# Reading a minibinder's interface with Cas1

The target is Cas1 from Bacteroidota, a CRISPR-associated endonuclease that helps capture foreign DNA as new spacers.

Target sequence, possibly a single domain: MIKRTLFFGNPAYLSTKNEQIVISYPNKEQETKTVAIEDIGVIVLENQQITITNGLLEKLTNNNVALINCDQYHLPIGLLMPLNGHTEQSERFKNQINASVPLKKKLMATNH

Starting binder, 85 residues: SPPPGEKKDKLGRTIFASRNPEKLIPRIIAALEAEIAALEAEIAALEAEKKPGDEEIDYEIAVLKDQVAQIRNIIRILEEELALL

The predicted pose of the binder on its target:
């Protein structure tokens, strides 16, 4: 199945409900939109004025959706991805050892 | 100053806008490829230090290999998106 890449080039408020990404906007006349998370593979946050809830980050991570953020010049500077999003064997091994690494530390290491 | 206007079509493909996706996607891919190279170098270093039966190093290597696989999948998705532009 081909996964979609979503680009957010304008200000938006990103949250989740019912396994959807919920997209609302600062302009209240602009209609709220939803997209099924299962259809998404990558999200690119191009705009500086985007908010995202931690609940949505959890859903993206659990569905192996990569999130890429950009700087004020619209250049990519960060990647958020699952610490371990692979097979049942990898997941059981991780849970037994409890070897979670904070994702922010990984992002800082990869962007410079 | 106000952000650039977002063009919307009648089919609902208007929930996002990119200034120049055909330049942005290759930049993202290049950054991801550099991260893969760094991870593969880390794996090689751990493999060189590993002794038989060292389960902690085996686990560390498995985690890094999983990260490389995830990044390769991200690159594949981006390459498919670029091909559809």

The site spans the target's N-terminal strand around Phe7, a hydrophobic surface including Val42, Val44, Ile68 and Pro76, and the polar residues Glu46 and His74. The binder meets it with a short strand, loops and two helices. Every structure and outcome here is a model's prediction, with no laboratory measurement behind it.

Each variant is built from, and compared with, the incumbent, the best design so far.

## L24R and I74T

With L24R and I74T, computed binding goes up, making this variant the incumbent. In the binder's first helix, Leu24 rested against target Glu46 and Pro76; arginine forms a salt bridge with Glu46 and reaches target His74. In the second helix, Thr74 keeps isoleucine's contact with target Ala66. The pose shifts, and binder Phe16 gains a backbone hydrogen bond to target Phe7. Charge pairing may help, but neither replacement is tested alone.

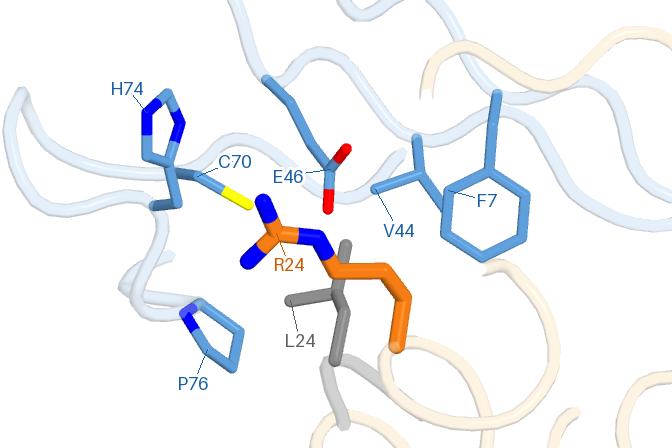
L24R near target Phe7, Glu46, His74 and Pro76, with the old side chain gray, the new one orange and target residues blue. These views use one predicted model apiece and draw its polar contacts as dashes; only those that persist from model to model count as bonds in the text.

## E60D and I71W

Computed binding goes down with E60D and I71W. Binder position 60 makes no lasting contact either way. Further along the second helix, Trp71 meets target Leu79 and Met81 just as isoleucine did, while binder Phe16 loses target Arg4. The larger ring finds no new partner and may fit less comfortably.

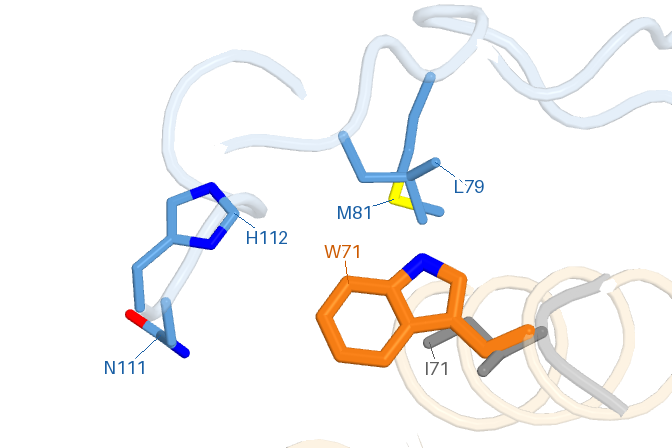
I71W beside target Leu79 and Met81.

## E35R

E35R leaves computed binding essentially unchanged. Neither side chain at this first-helix position holds on to the target, which probably explains why reversing the charge matters so little.

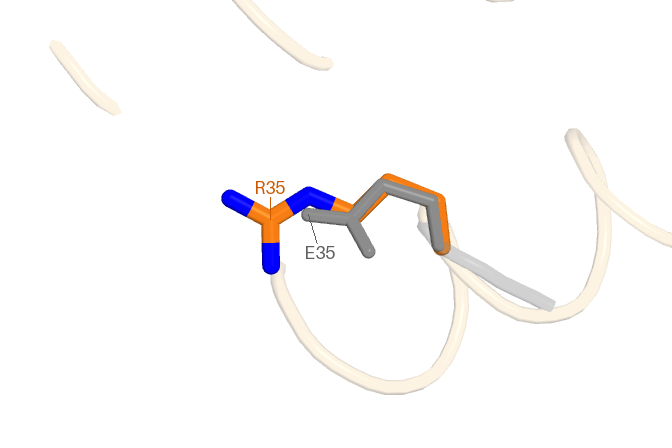
E35R, with no target residue near enough to draw.

## L32Q

L32Q sends computed binding down. Both side chains only graze target Ile68 and Leu79 from the first helix, but binder Phe16 loses target Arg4 and binder Glu55 loses its hydrogen bond to target Ser100. A polar amide may suit these greasy surroundings poorly, or weaken the binder's own helix packing.

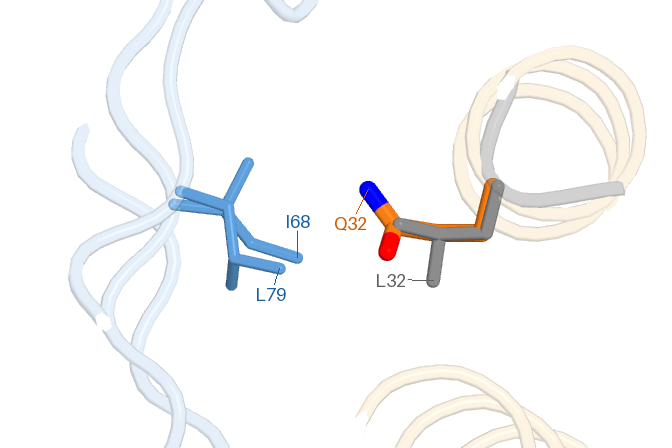
L32Q beside target Ile68 and Leu79.

## R27K, E80A and E81K

Under R27K, E80A and E81K, computed binding goes down. Binder Arg27 lay against target Pro76, which lysine merely brushes. Near the end of the second helix, Ala80 sits closer to target Ile2, but Lys81 gives up glutamate's hydrogen bond to the backbone of target Thr5. Lysine cannot accept a hydrogen bond, and its charge may be unwelcome near target Lys3 and Arg4.

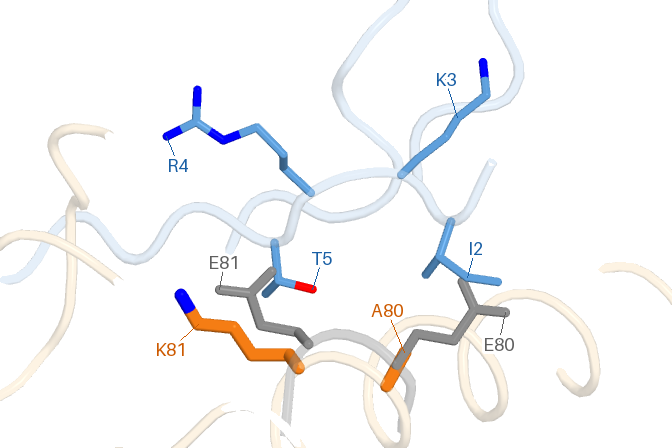
E81K and E80A near target Ile2, Lys3, Arg4 and Thr5.

## R24L, Q67N and E81K

Combining R24L, Q67N and E81K brings computed binding down. Binder Leu24 trades the salt bridge for packing against target Phe7 and Glu46, and Asn67 keeps glutamine's contact with target Met81. Lys81 again lacks the bond to target Thr5. The pose shifts, costing binder Phe16 its backbone bond to target Phe7. No single replacement can be blamed.

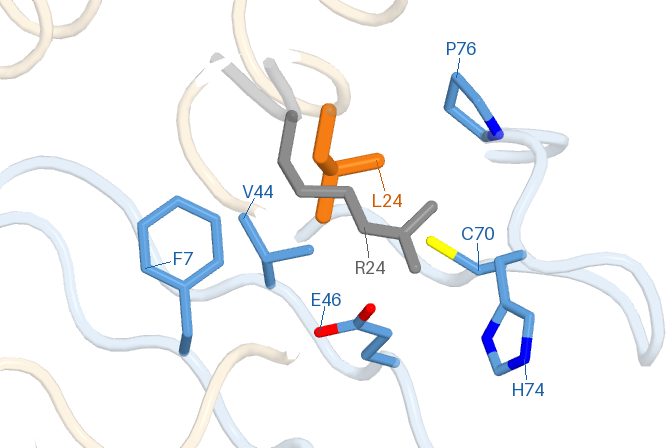
R24L near target Phe7, Glu46, His74 and Pro76.

## E55K

After E55K, computed binding holds about level, so the incumbent stays. This second-helix position loses its hydrogen bond to target Ser100, and binder Phe16 loses target Arg4. Neither contact appears essential.

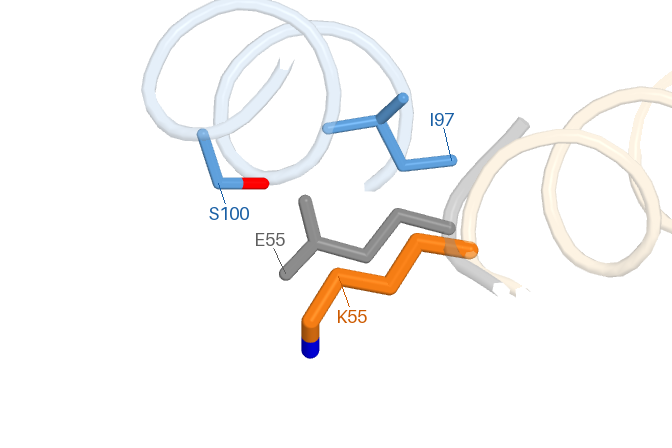
E55K near target Ile97 and Ser100.

## D66E and Q70E

D66E and Q70E take computed binding down. From the second helix, Asp66 touched target Gly85 and Ser90 and hydrogen-bonded to Thr87; the longer glutamate only skims target Gln89. Glu70 keeps glutamine's contact with target Met81 but loses Pro82. Poorer fit and added negative charge are both plausible causes.

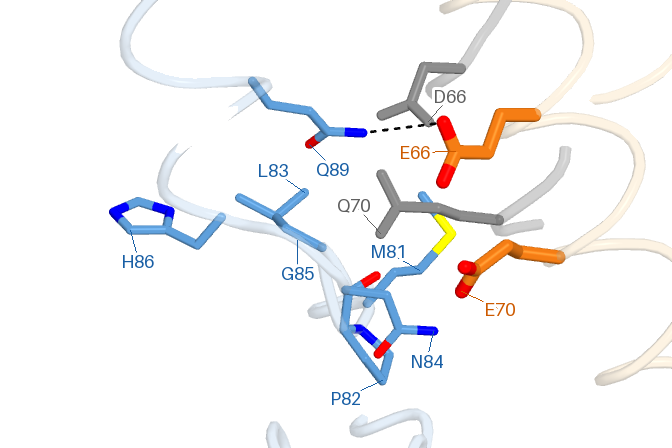
D66E and Q70E along the target stretch from Met81 to Gln89.

## I77T and E81R

Computed binding goes down for I77T with E81R. In the second helix, the smaller Thr77 retains target Gly41 and Val42 but loses Lys3. Arg81, like lysine, fails to bond to the backbone of target Thr5. New contacts from binder Thr14, Phe16 and Ser18 apparently do not compensate.

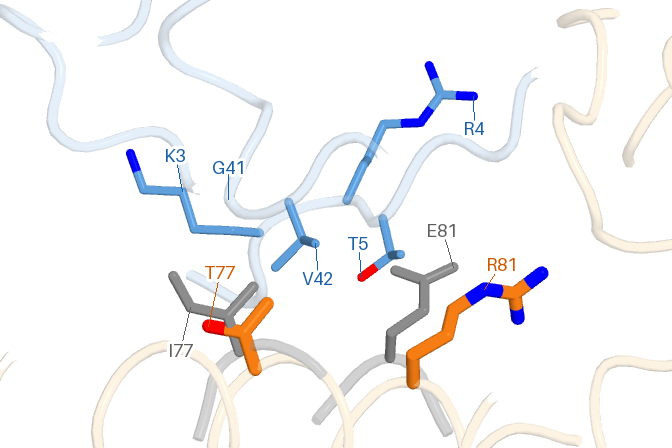
I77T and E81R near target Lys3, Thr5, Gly41 and Val42.

## E80I

E80I makes little difference to computed binding and is not kept. Isoleucine, like glutamate, only grazes target Ile2, so its hydrophobic surface seems to go unused.

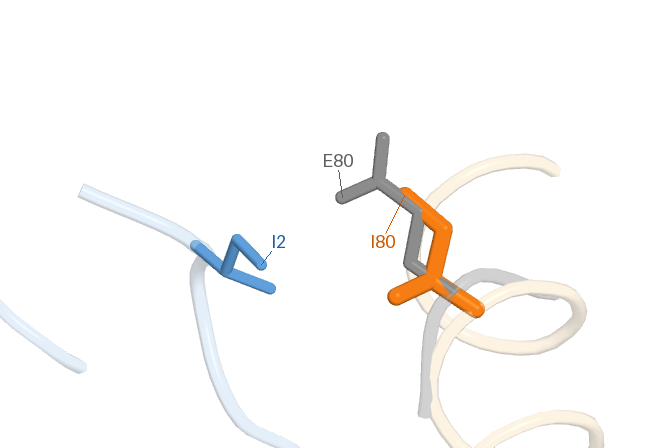
E80I beside target Ile2.

## R24L, A31Y and E81N

With R24L, A31Y and E81N, computed binding goes up, and this variant becomes the incumbent. Binder Leu24 again exchanges the salt bridge for contact with target Phe7 and Glu46. In the same helix, Ala31 touched target Pro76, whereas tyrosine reaches Gly78. Binder Asn81 keeps the bond to target Thr5's backbone and adds bonds to its side chain and to the backbone of target Lys3.

An amide both donates and accepts hydrogen bonds, which suits an exposed strand edge. The pose also shifts, bringing binder Pro4 onto target Gly9 and Asn10 and pairing binder Glu6 with target Lys33. The credit cannot be divided, but the Arg24 salt bridge is evidently dispensable.

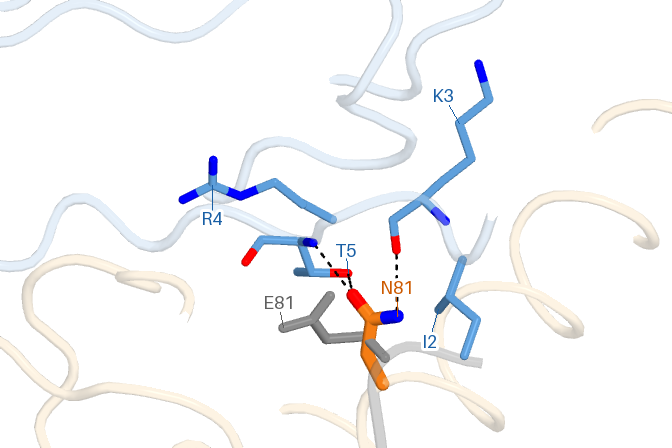
E81N near target Ile2, Lys3, Arg4 and Thr5.

## E6D

Computed binding scarcely moves with E6D, and the incumbent stands. Either acid in this binder loop forms the salt bridge to target Lys33, suggesting that length is not critical.

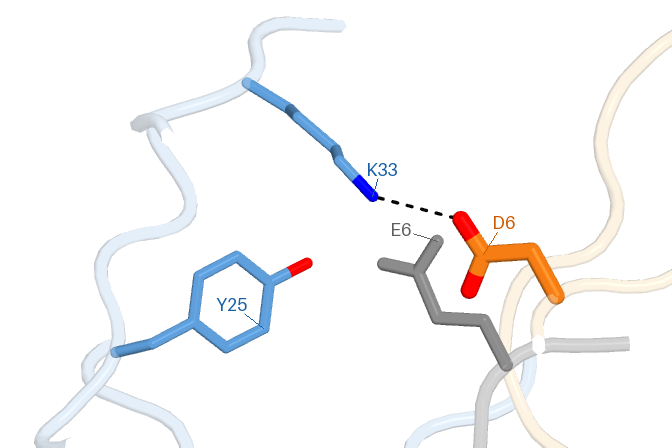
E6D near target Tyr25 and Lys33.

## R19Q, R27M and E56D

R19Q, R27M and E56D leave computed binding about the same and are not carried forward. In the loop after the binder's strand, Gln19 loses arginine's contacts with target His74 but keeps the backbone bond to target Glu46. Met27 covers target Pro76 as well as Leu75, and Asp56 faintly touches target Lys105, where glutamate had no partner. Gains and losses may cancel.

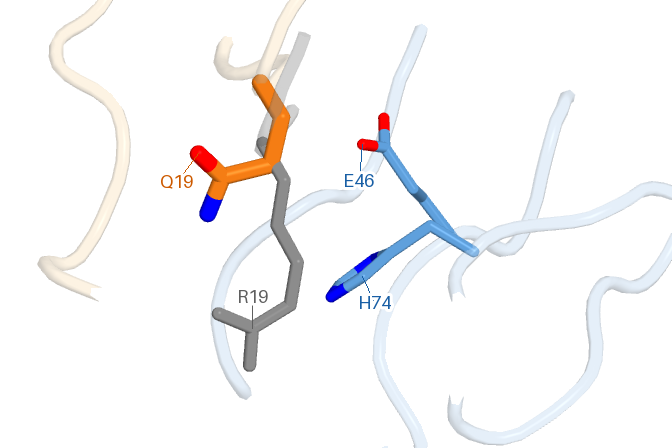
R19Q beside target Glu46 and His74.

## D66N

D66N pushes computed binding up, giving a new incumbent. Binder Asp66 lay against target Gly85, while asparagine only brushes Asn84 and Gly85, so the contacts do not explain the gain. A neutral group of similar size may be cheaper to shield from water.

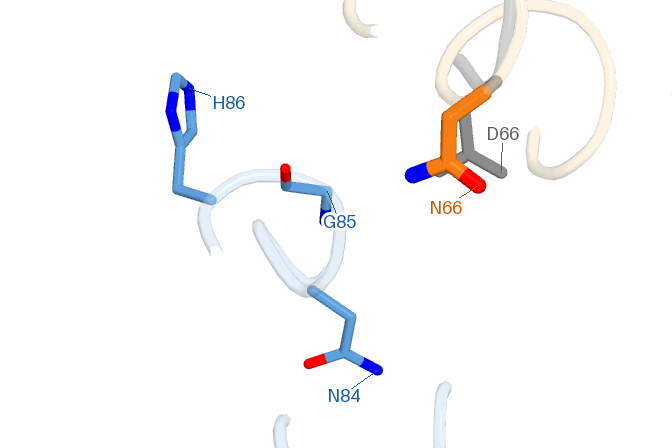
D66N near target Asn84, Gly85 and His86.

## L24M, R27Y and E60K

Computed binding goes down sharply with L24M, R27Y and E60K. Binder Met24 touches target His74 in place of Pro76, Tyr27 keeps arginine's contacts with target Leu75 and Pro76, and position 60 remains unengaged. Binder Ile15 and Ala17 lose their backbone bonds to target Phe7, suggesting that changes in a helix can unsettle the strand pairing.

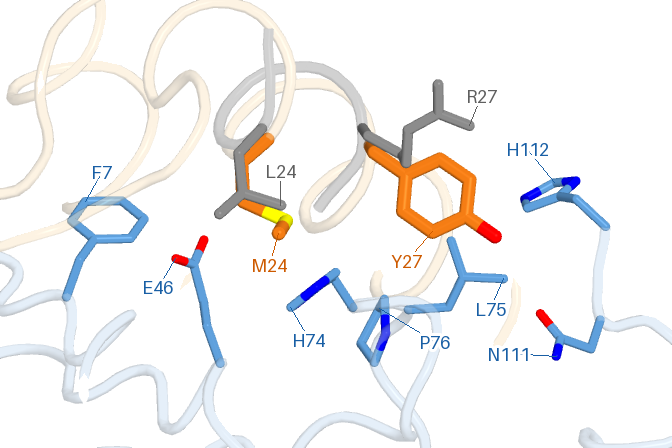
L24M and R27Y near target Phe7, Glu46, His74, Leu75 and Pro76.

## R27A, L39M and E56D

R27A, L39M and E56D drive computed binding far down. Binder Ala27 no longer reaches target Leu75, position 39 stays clear of the target, and Asp56 loses a faint contact with target Asn98. Binder Leu24 also leaves target Pro76. Since E56D was tolerated earlier, lost coverage of this target loop is a plausible cause, though Met39 could affect the binder's fold.

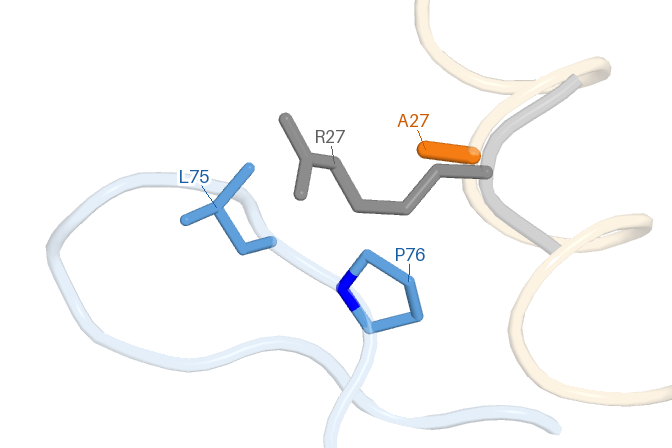
R27A beside target Leu75 and Pro76.

## L24F, E56D and E80Q

With L24F, E56D and E80Q, computed binding goes down steeply. Binder Phe24 keeps target Phe7 and Glu46 but loses Pro76. Asp56 drops its light contact with target Asn98, and Gln80 settles against target Ile2. The pose shifts, and binder Ile15 lets go of target Phe7, perhaps because the rigid ring at position 24 displaces the binder.

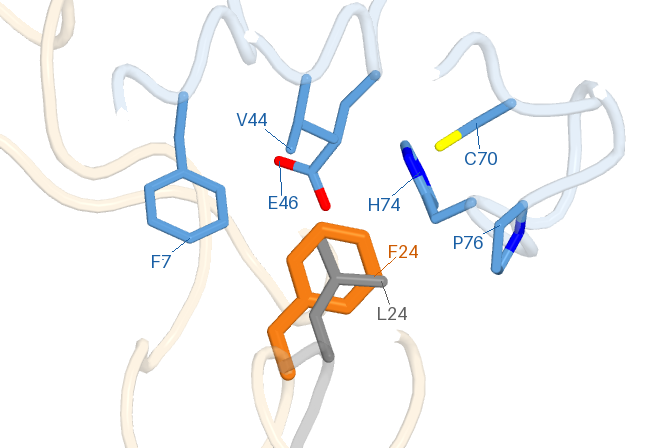
L24F near target Phe7, Glu46, His74 and Pro76.

## S18M and E56M

S18M with E56M sends computed binding a long way down. Binder Ser18, just past the strand, touched target Phe7 and hydrogen-bonded to Glu46; methionine lacks the hydroxyl and touches target Gly9 instead. Met56 loses only the faint contact with target Asn98. Binder Ile15's backbone bond and Pro4's hold also go, so the serine probably helps position this region.

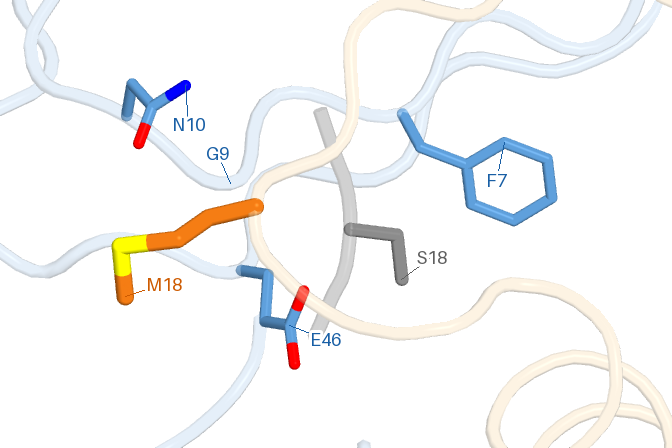
S18M near target Phe7, Gly9, Asn10 and Glu46.

## P3T

P3T alone takes computed binding down by a wide margin. Binder Pro3 only grazed target Asn10, whereas threonine touches target Gln30 and hydrogen-bonds to Lys33. However, binder Pro4 loses its packing against target Gly9 and Asn10, and Leu24 loses target Pro76. Proline's rigidity may hold this loop in a shape worth more than the new contacts.

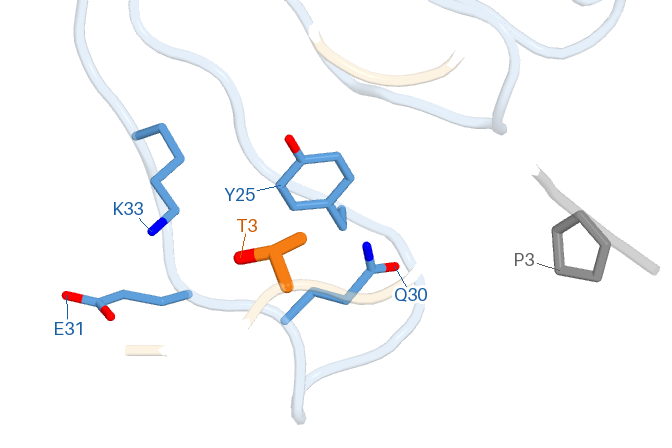
P3T near target Tyr25, Gln30, Glu31 and Lys33, with the old binder laid onto the new pose.

## The resulting design

The best design overall is the D66N variant, which differs from the start by A31Y, D66N, I74T and E81N. Its computed binding is far above the start's, and its interface is predicted with confidence.

Final sequence: SPPPGEKKDKLGRTIFASRNPEKLIPRIIAYLEAEIAALEAEIAALEAEKKPGDEEIDYEIAVLKNQVAQIRNTIRILEENLALL

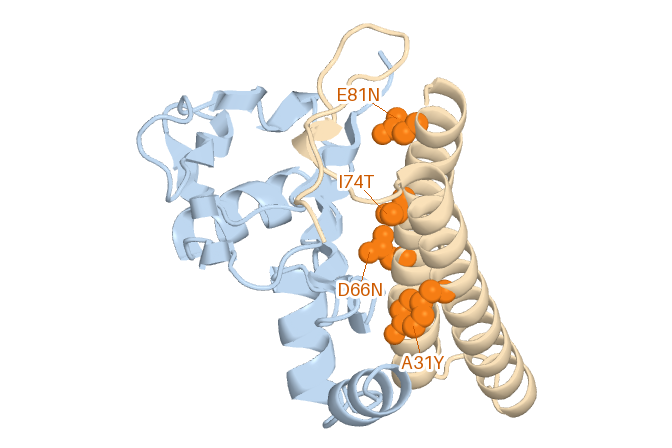
The final complex, with the target pale blue, the binder pale orange and side chains that differ from the start as orange spheres.

## What this target wants

The predictions favor a binder strand whose Ile15 and Ala17 pair with the backbone of target Phe7, while Phe16 covers target Leu6, Phe8, Ile23 and Val35. Beside it, they favor a small hydrogen-bond donor at binder position 18 for target Glu46, prolines at 3 and 4, and an acid at 6 for target Lys33.

In the binder's first helix, Leu24 and Ile28 cover the surface around target Phe7, Val44 and Pro76, with a long side chain at 27 over target Leu75 and leucine preferred to glutamine at 32. In the second, Ile71 meets target Leu79 and Met81, and Ile77 and Leu78 meet target Val42. Asparagine is favored at 66 and appears well suited to 81, where it bonds to the target's strand edge.

The predictions argue against replacing binder Pro3 or making position 32 polar. More tentatively, because these came with other replacements, they disfavor a positive charge at 81, methionine or phenylalanine at 24, alanine at 27, bulk at 18 or 71, and glutamates at 66 and 70. The replacements tried at 35, 55 and 80 alone offer little predicted benefit.